Target, a bacterial CENP-V/GFA domain-containing protein: MISASCNCGVVRFELTEAPSTLGACYCSRCRKAGASAMVFIKKESLNWVSGQDQIAVYRPQQPYKYKRCFCKICGTSLGEVLSEEASFPVSANVFDGDLGLQVQFEEHVEDKPSWME

Starting design, an 88-residue minibinder: QSASERRNVRRVKKKYRRAKRLLKAVKLLPKTKKEKRQYKSHKRDLKRIEKLLKEIKDELSPEQIFEMLLEMLDKAQDTINFAEKLSQ

Co-folded model of the target and the binder:
Amino acid sequence: MISASCNCGVVRFELTEAPSTLGACYCSRCRKAGASAMVFIKKESLNWVSGQDQIAVYRPQQPYKYKRCFCKICGTSLGEVLSEEASFPVSANVFDGDLGLQVQFEEHVEDKPSWME
Amino acid sequence: QSASERRNVRRVKKKYRRAKRLLKAVKLLPKTKKEKRQYKSHKRDLKRIEKLLKEIKDELSPEQIFEMLLEMLDKAQDTINFAEKLSQ
């Protein structure tokens, strides 16, 4: 089991399968969410422990569909943890232990701020 | 299409082609009931990658493109891992 939590500990979940794919996106939307580093998770692997009801959802205006979730108490970005899809991206930052992964690809590197070298 | 997008699409296509070859190579191997289900699931994953590669276009949002790349790489690697393990 791979445990994940927000900063305040109110939102907690576990994965039954370790993530293996890690990417980074530097577009302004990912940066403003504080979630440039994302892993890809299967919905069937995610088990809620507590605090699912304390998750706020950003619902973007059309034509955007990327719903970003975050803890409504402490603001920790979670990724698409409430997605109805079979699999979805989750912030790499929420896992309590080291996933043992390196970034495998980057997108929108042209939007990467110079201070993030 | 940005330079990073072109690079990552090439990366996906390369990994997809490897996944397809390896999965084909294990088609006729004896399989348990569980392995037969996994094989079918990976066949669907390869078709999903094919669909996403056709749908990836400049007018999609950066997040959509990133998510599509993340999904395709994950599915391709999962397929490679399955096929390699089955070949042992």

The site centers on the target's strands, where M38, F40, P89 and F105 form a nonpolar patch with R29, Y66, E80 and E107 around it. The binder lays helix 3 across this patch, while its helix 1 meets target residues 105 to 107.

All structures and binding changes here come from computation, not laboratory measurement. Each candidate is built on and compared with the template, the best design so far.

## Candidate 1: S4T, F66W, E71I

Binder S4 hydrogen-bonds to target E107, binder F66 nestles against target G23, A24, C25, M38, F105 and E107, and binder E71 touches target F40. The variant shows far poorer predicted binding, with no reliable placement. Tryptophan may be too large at 66, though the substitutions cannot be separated.

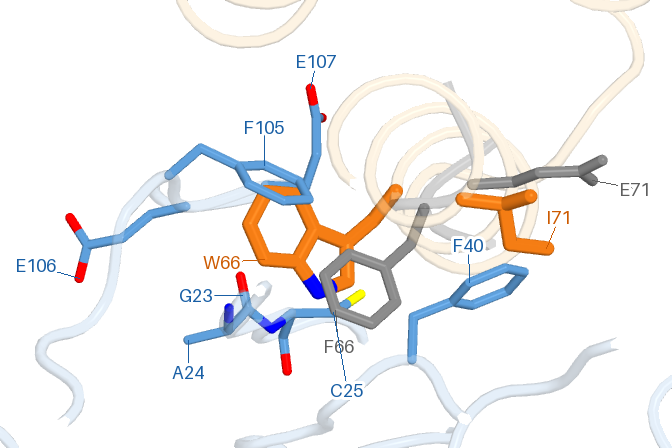
F66W and E71I overlaid on the template's pose near target G23, F40 and F105, with old side chains gray, new ones orange and target residues blue. These views use one predicted model apiece and draw its polar contacts as dashes; a bond that most other predictions lack is treated as absent in the text.

## Candidate 2: S61A, E67D

Binder S61 touches target Y64, and binder E67 touches target P89 near the like-charged E80. The modelled complex is likely looser than with the template. A61 makes no lasting contact, and D67 reaches target Y66 but remains near E80, so a contact seems lost without relieving the repulsion.

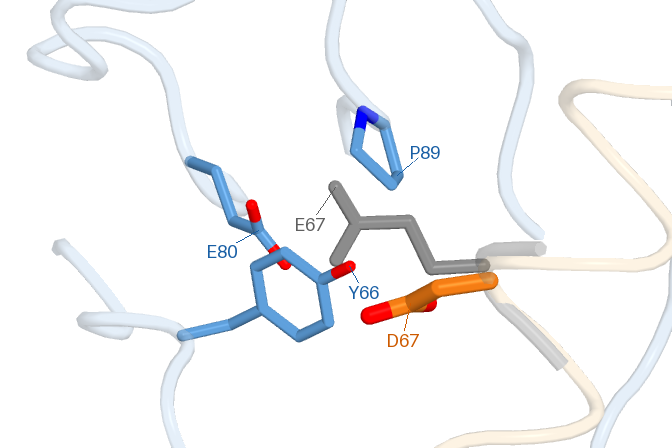
E67D beside target Y66, E80 and P89.

## Candidate 3: E5D, E71Q

The backbone of binder E5 hydrogen-bonds to target E107, and binder E71 rests on target F40. With these substitutions, engagement is predicted to be impaired. Q71 keeps its contact, but D5 loses the bond and puts negative charge near target E107, a plausible cause.

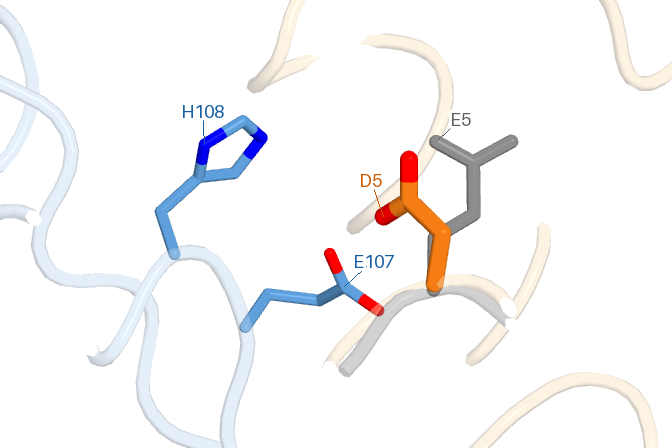
E5D beside target E107 and H108.

## Candidate 4: F66V, L70Y

Binder F66 and L70 together cover the nonpolar patch, both touching target M38 and F105. The altered binder is expected to bind far less readily. No dependable complex emerges; valine may leave a cavity while tyrosine crowds its neighbors.

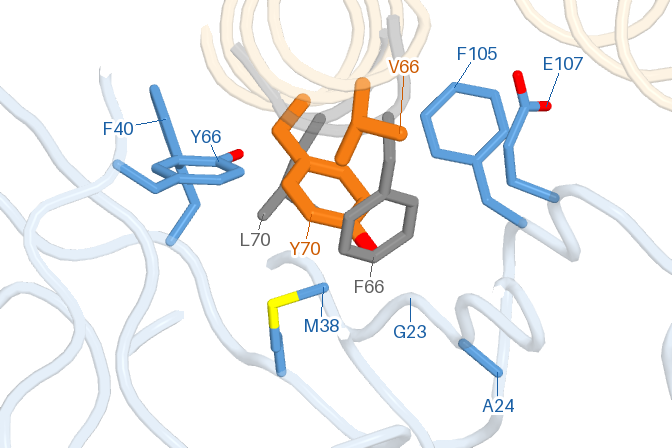
L70Y and F66V with target M38, F40 and F105.

## Candidate 5: N8R, L70M

Binder N8 touches target F105 and hydrogen-bonds to E107 and the E106 backbone, while binder L70 sits on the patch. This variant shows poorer computed binding. R8 forms a salt bridge with target E107 but gives up the backbone bond, and M70 trades target P89 for V39. Binder S4 and E5 also lose their bonds to target E107, which may outweigh the gains.

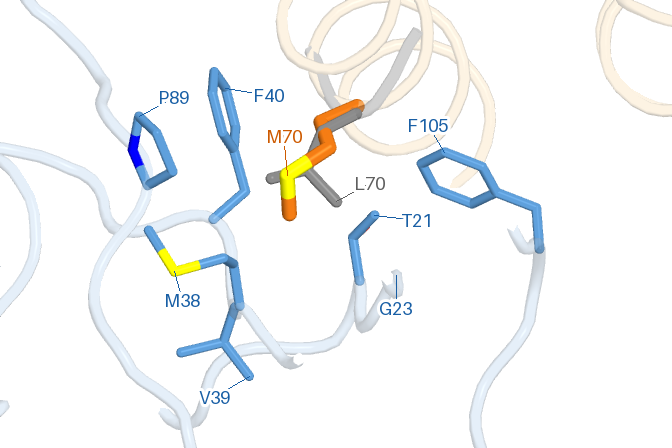
L70M among target M38, V39, F40 and P89.

## Candidate 6: S2H, S61W

Both serines lie in binder loops, S2 grazing target E107 and E110, and S61 meeting target Y64. The complex is predicted to be far looser than with the template. Its geometry is uncertain, so contacts offer no explanation, though bulk at 61 is a suspect.

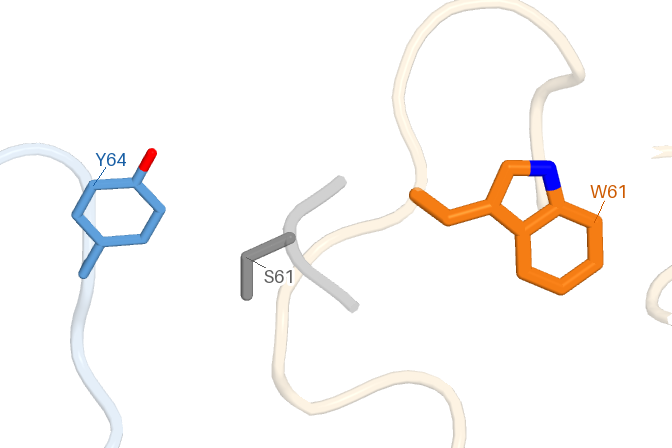
S61W overlaid on the template's pose beside target Y64.

## Candidate 7: S61I, P62H, D78Q

Binder S61 touches target Y64, binder P62 starts helix 3 against target C27 and H108, and binder D78 pairs with target K42. If the binder takes on all three substitutions, its modelled engagement is severely impaired. It finds no convincing position, perhaps because larger residues fit poorly at the start of the helix.

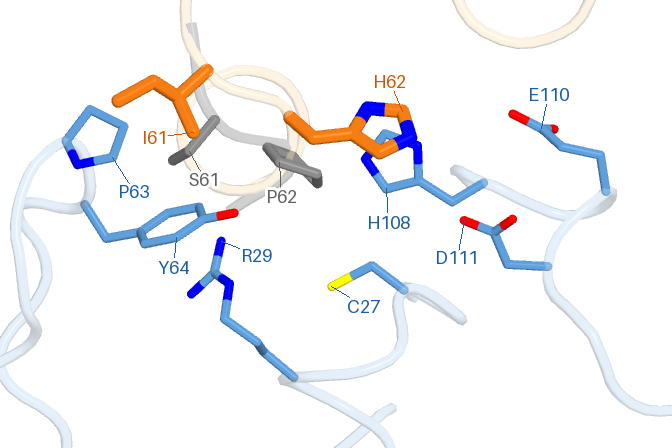
P62H and S61I near target C27, Y64 and H108.

## Candidate 8: L70S, E71L, D74T

Binder L70, E71 and D74 all touch target F40, and D74 also hydrogen-bonds to target T21. The binder is now predicted to bind far less readily, and cannot be placed with confidence. A small, polar serine at 70 probably leaves the patch poorly covered.

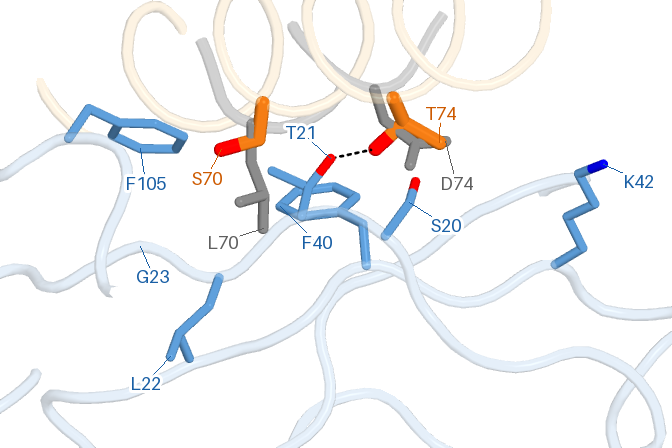
L70S and D74T near target T21, F40 and F105.

## Candidate 9: E67I, L73F

Binder E67 lies on target P89 near E80, and binder L73 touches target F105. The variant shows better predicted binding and becomes the template. I67 contacts target Y66 and P89 without charge repulsion, and F73 sets an aromatic ring against target F105. Either could help, as could new hydrogen bonds from binder R11 and K75 to target Q104 and S87, respectively.

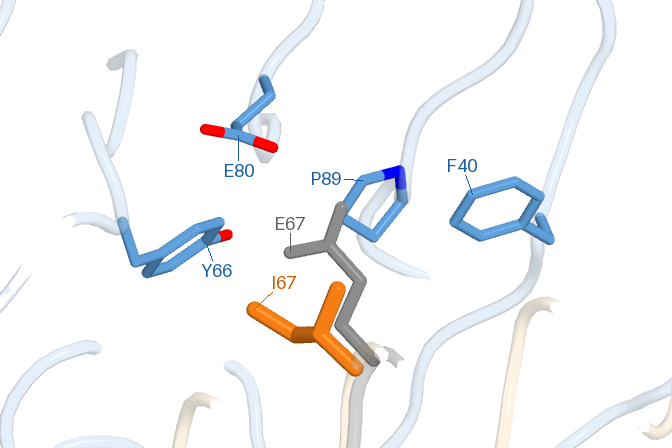
E67I beside target Y66, E80 and P89.

## Candidate 10: P62Y, E63W, F73N

Binder P62 meets target C27 and H108, binder E63 forms a salt bridge with target R29, and binder F73 leans on target F105. The computed complex is likely far looser than with the template. W63 spreads across target M38, Y66 and their neighbors, and N73 gains hydrogen bonds. These apparently cannot offset losing the salt bridge and the contact with target C27.

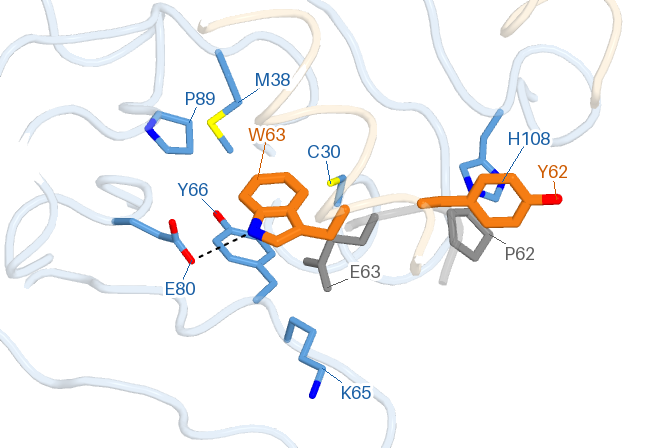
E63W and P62Y near target M38, Y66, E80 and H108.

## Candidate 11: E5T, I67V

Binder E5 sits near the like-charged target E107, and binder I67 touches target Y66 and P89. With this pair, engagement is expected to be enhanced, and both substitutions enter the template. T5 hydrogen-bonds to target E107 through backbone and side chain, V67 keeps its packing, and binder E63 gains a salt bridge to target R68. Replacing repulsion with hydrogen bonding plausibly contributes.

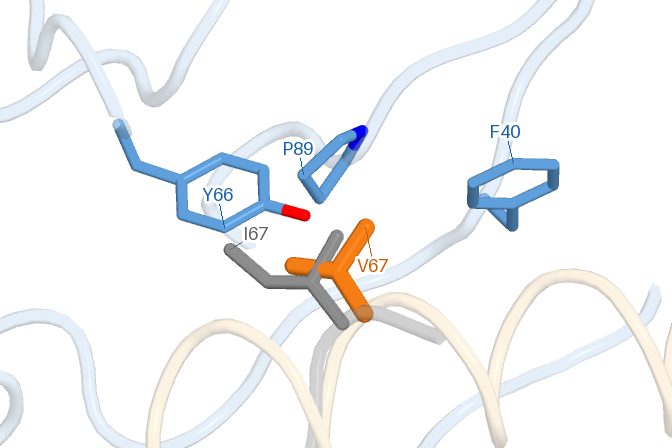
I67V beside target F40, Y66 and P89.

## Candidate 12: E63H, F73N, D74G

Binder E63 pairs with target R29 and R68, binder F73 touches target F105, and binder D74 meets target T21 and F40. So changed, the binder is predicted to bind far less readily. H63 and N73 form hydrogen bonds, but the arginine salt bridges vanish and G74 hardly reaches the target. Those losses probably matter, and glycine may also weaken the helix.

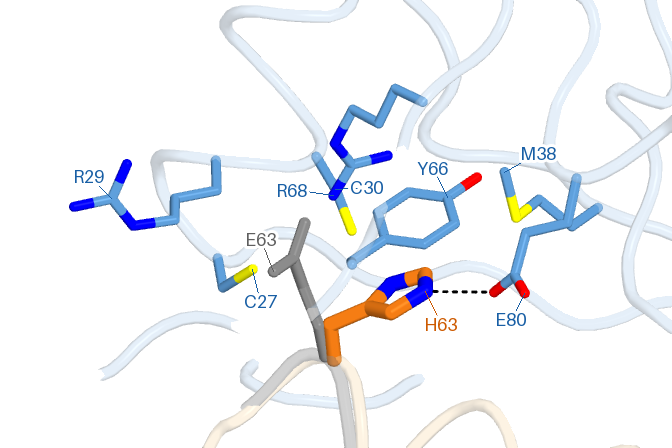
E63H among target R29, Y66, R68 and E80.

## Candidate 13: S4H, N8W, E63Y

Binder S4 hydrogen-bonds to the target's H108 backbone, binder N8 to target E106 and E107, and binder E63 pairs with target R29 and R68. The variant shows much poorer modelled binding. All the new rings find contacts, but Y63 lacks the salt bridges and W8 loses the bond to target E107. Added bulk seems a poor replacement for polar pairing.

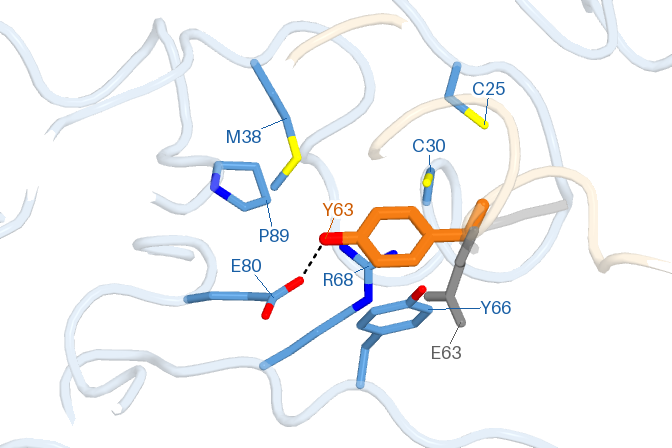
E63Y among target M38, Y66, R68 and E80.

## Candidate 14: S4Y, V67M

Binder S4 bonds to the target's H108 backbone, and binder V67 rests on target Y66 and P89. The predicted complex is about as tight as with the template, which is kept. Y4 touches target V109 instead, and M67 adds target M38. Position 67 may accept various nonpolar side chains, or the effects may cancel.

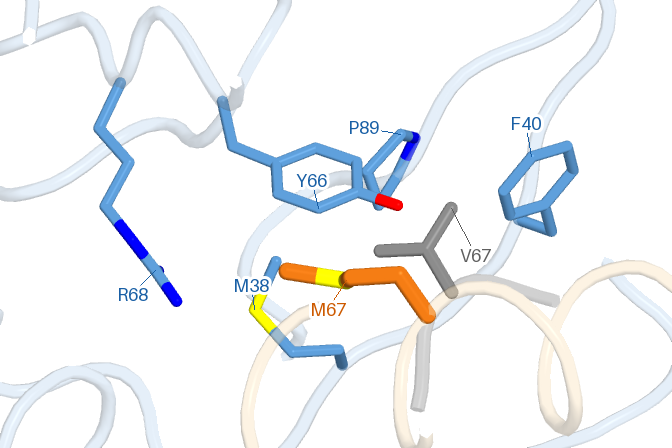
V67M beside target M38, Y66 and P89.

## Candidate 15: S2K, L70F

Binder S2 only brushes target E107 and E110, while binder L70 contacts target M38, F40, P89 and F105. If the binder adopts both, predicted engagement is greatly impaired. K2 pairs with target D111, and F70 extends toward target L22 and G23 but leaves P89. The contacts do not clearly explain so large a drop, though binder T5 and L69 lose interactions with target E107, suggesting a shifted fit.

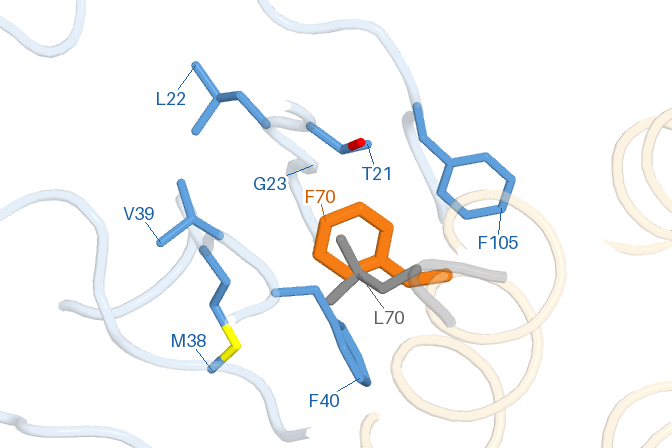
L70F among target L22, G23, M38, F40 and F105.

## Candidate 16: L29F, K40E, S61D

Binder L29, in a loop, and K40, in helix 2, have no consistent target contact, while binder S61 touches target Y64. The binder is now expected to bind more readily, and all three substitutions are kept. D61 retains target Y64 and hydrogen-bonds to the backbone of target K65 and Y66. Binder F29 and E40 stay off the interface, making D61 the likeliest contributor, though it is not tested alone.

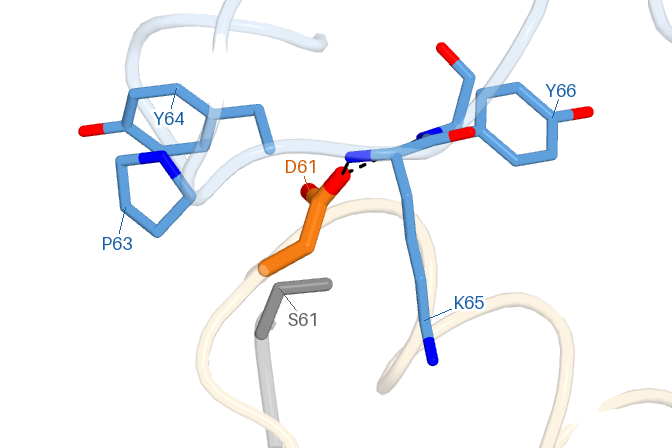
S61D beside target Y64, K65 and Y66.

## The resulting design

Candidate 16 is the best overall. It carries E5T, L29F, K40E, S61D, E67V and L73F, and is predicted to bind far better than the start, with a confidently modelled interface.

Final sequence: QSASTRRNVRRVKKKYRRAKRLLKAVKLFPKTKKEKRQYESHKRDLKRIEKLLKEIKDELDPEQIFVMLLEMFDKAQDTINFAEKLSQ

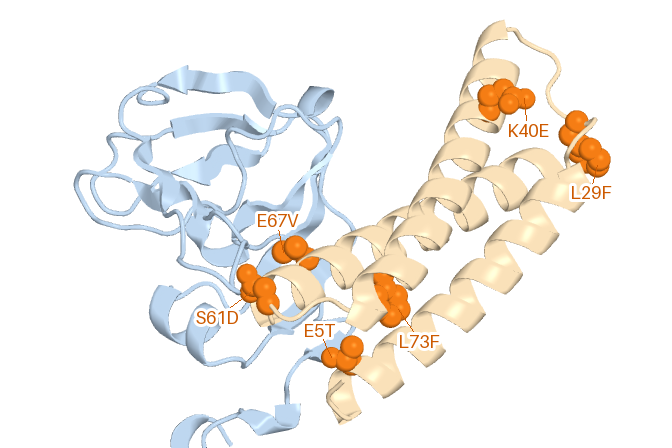
The final complex, with the target pale blue, the binder pale orange and side chains that differ from the start as orange spheres.

## What this target wants

Every candidate combines substitutions, so lessons about single positions are inferences. The predictions favor a nonpolar face on binder helix 3: F66 and L70 on the target's M38 and F105 patch, a modest hydrophobic residue such as valine at 67, and a hydrophobe such as phenylalanine at 73.

Around that core, they favor matched polar groups. Binder E63 pairs with target R29 and R68, binder D61 bonds to the target's loop backbone, and binder D74 meets target T21. On helix 1, the small, neutral S4, T5 and N8 suit the target's acidic stretch from E106 to E110.

The predictions disfavor acidic side chains at binder positions 5 and 67, resizing F66 or L70, and bulky replacements at 61 to 63, even when these add contacts.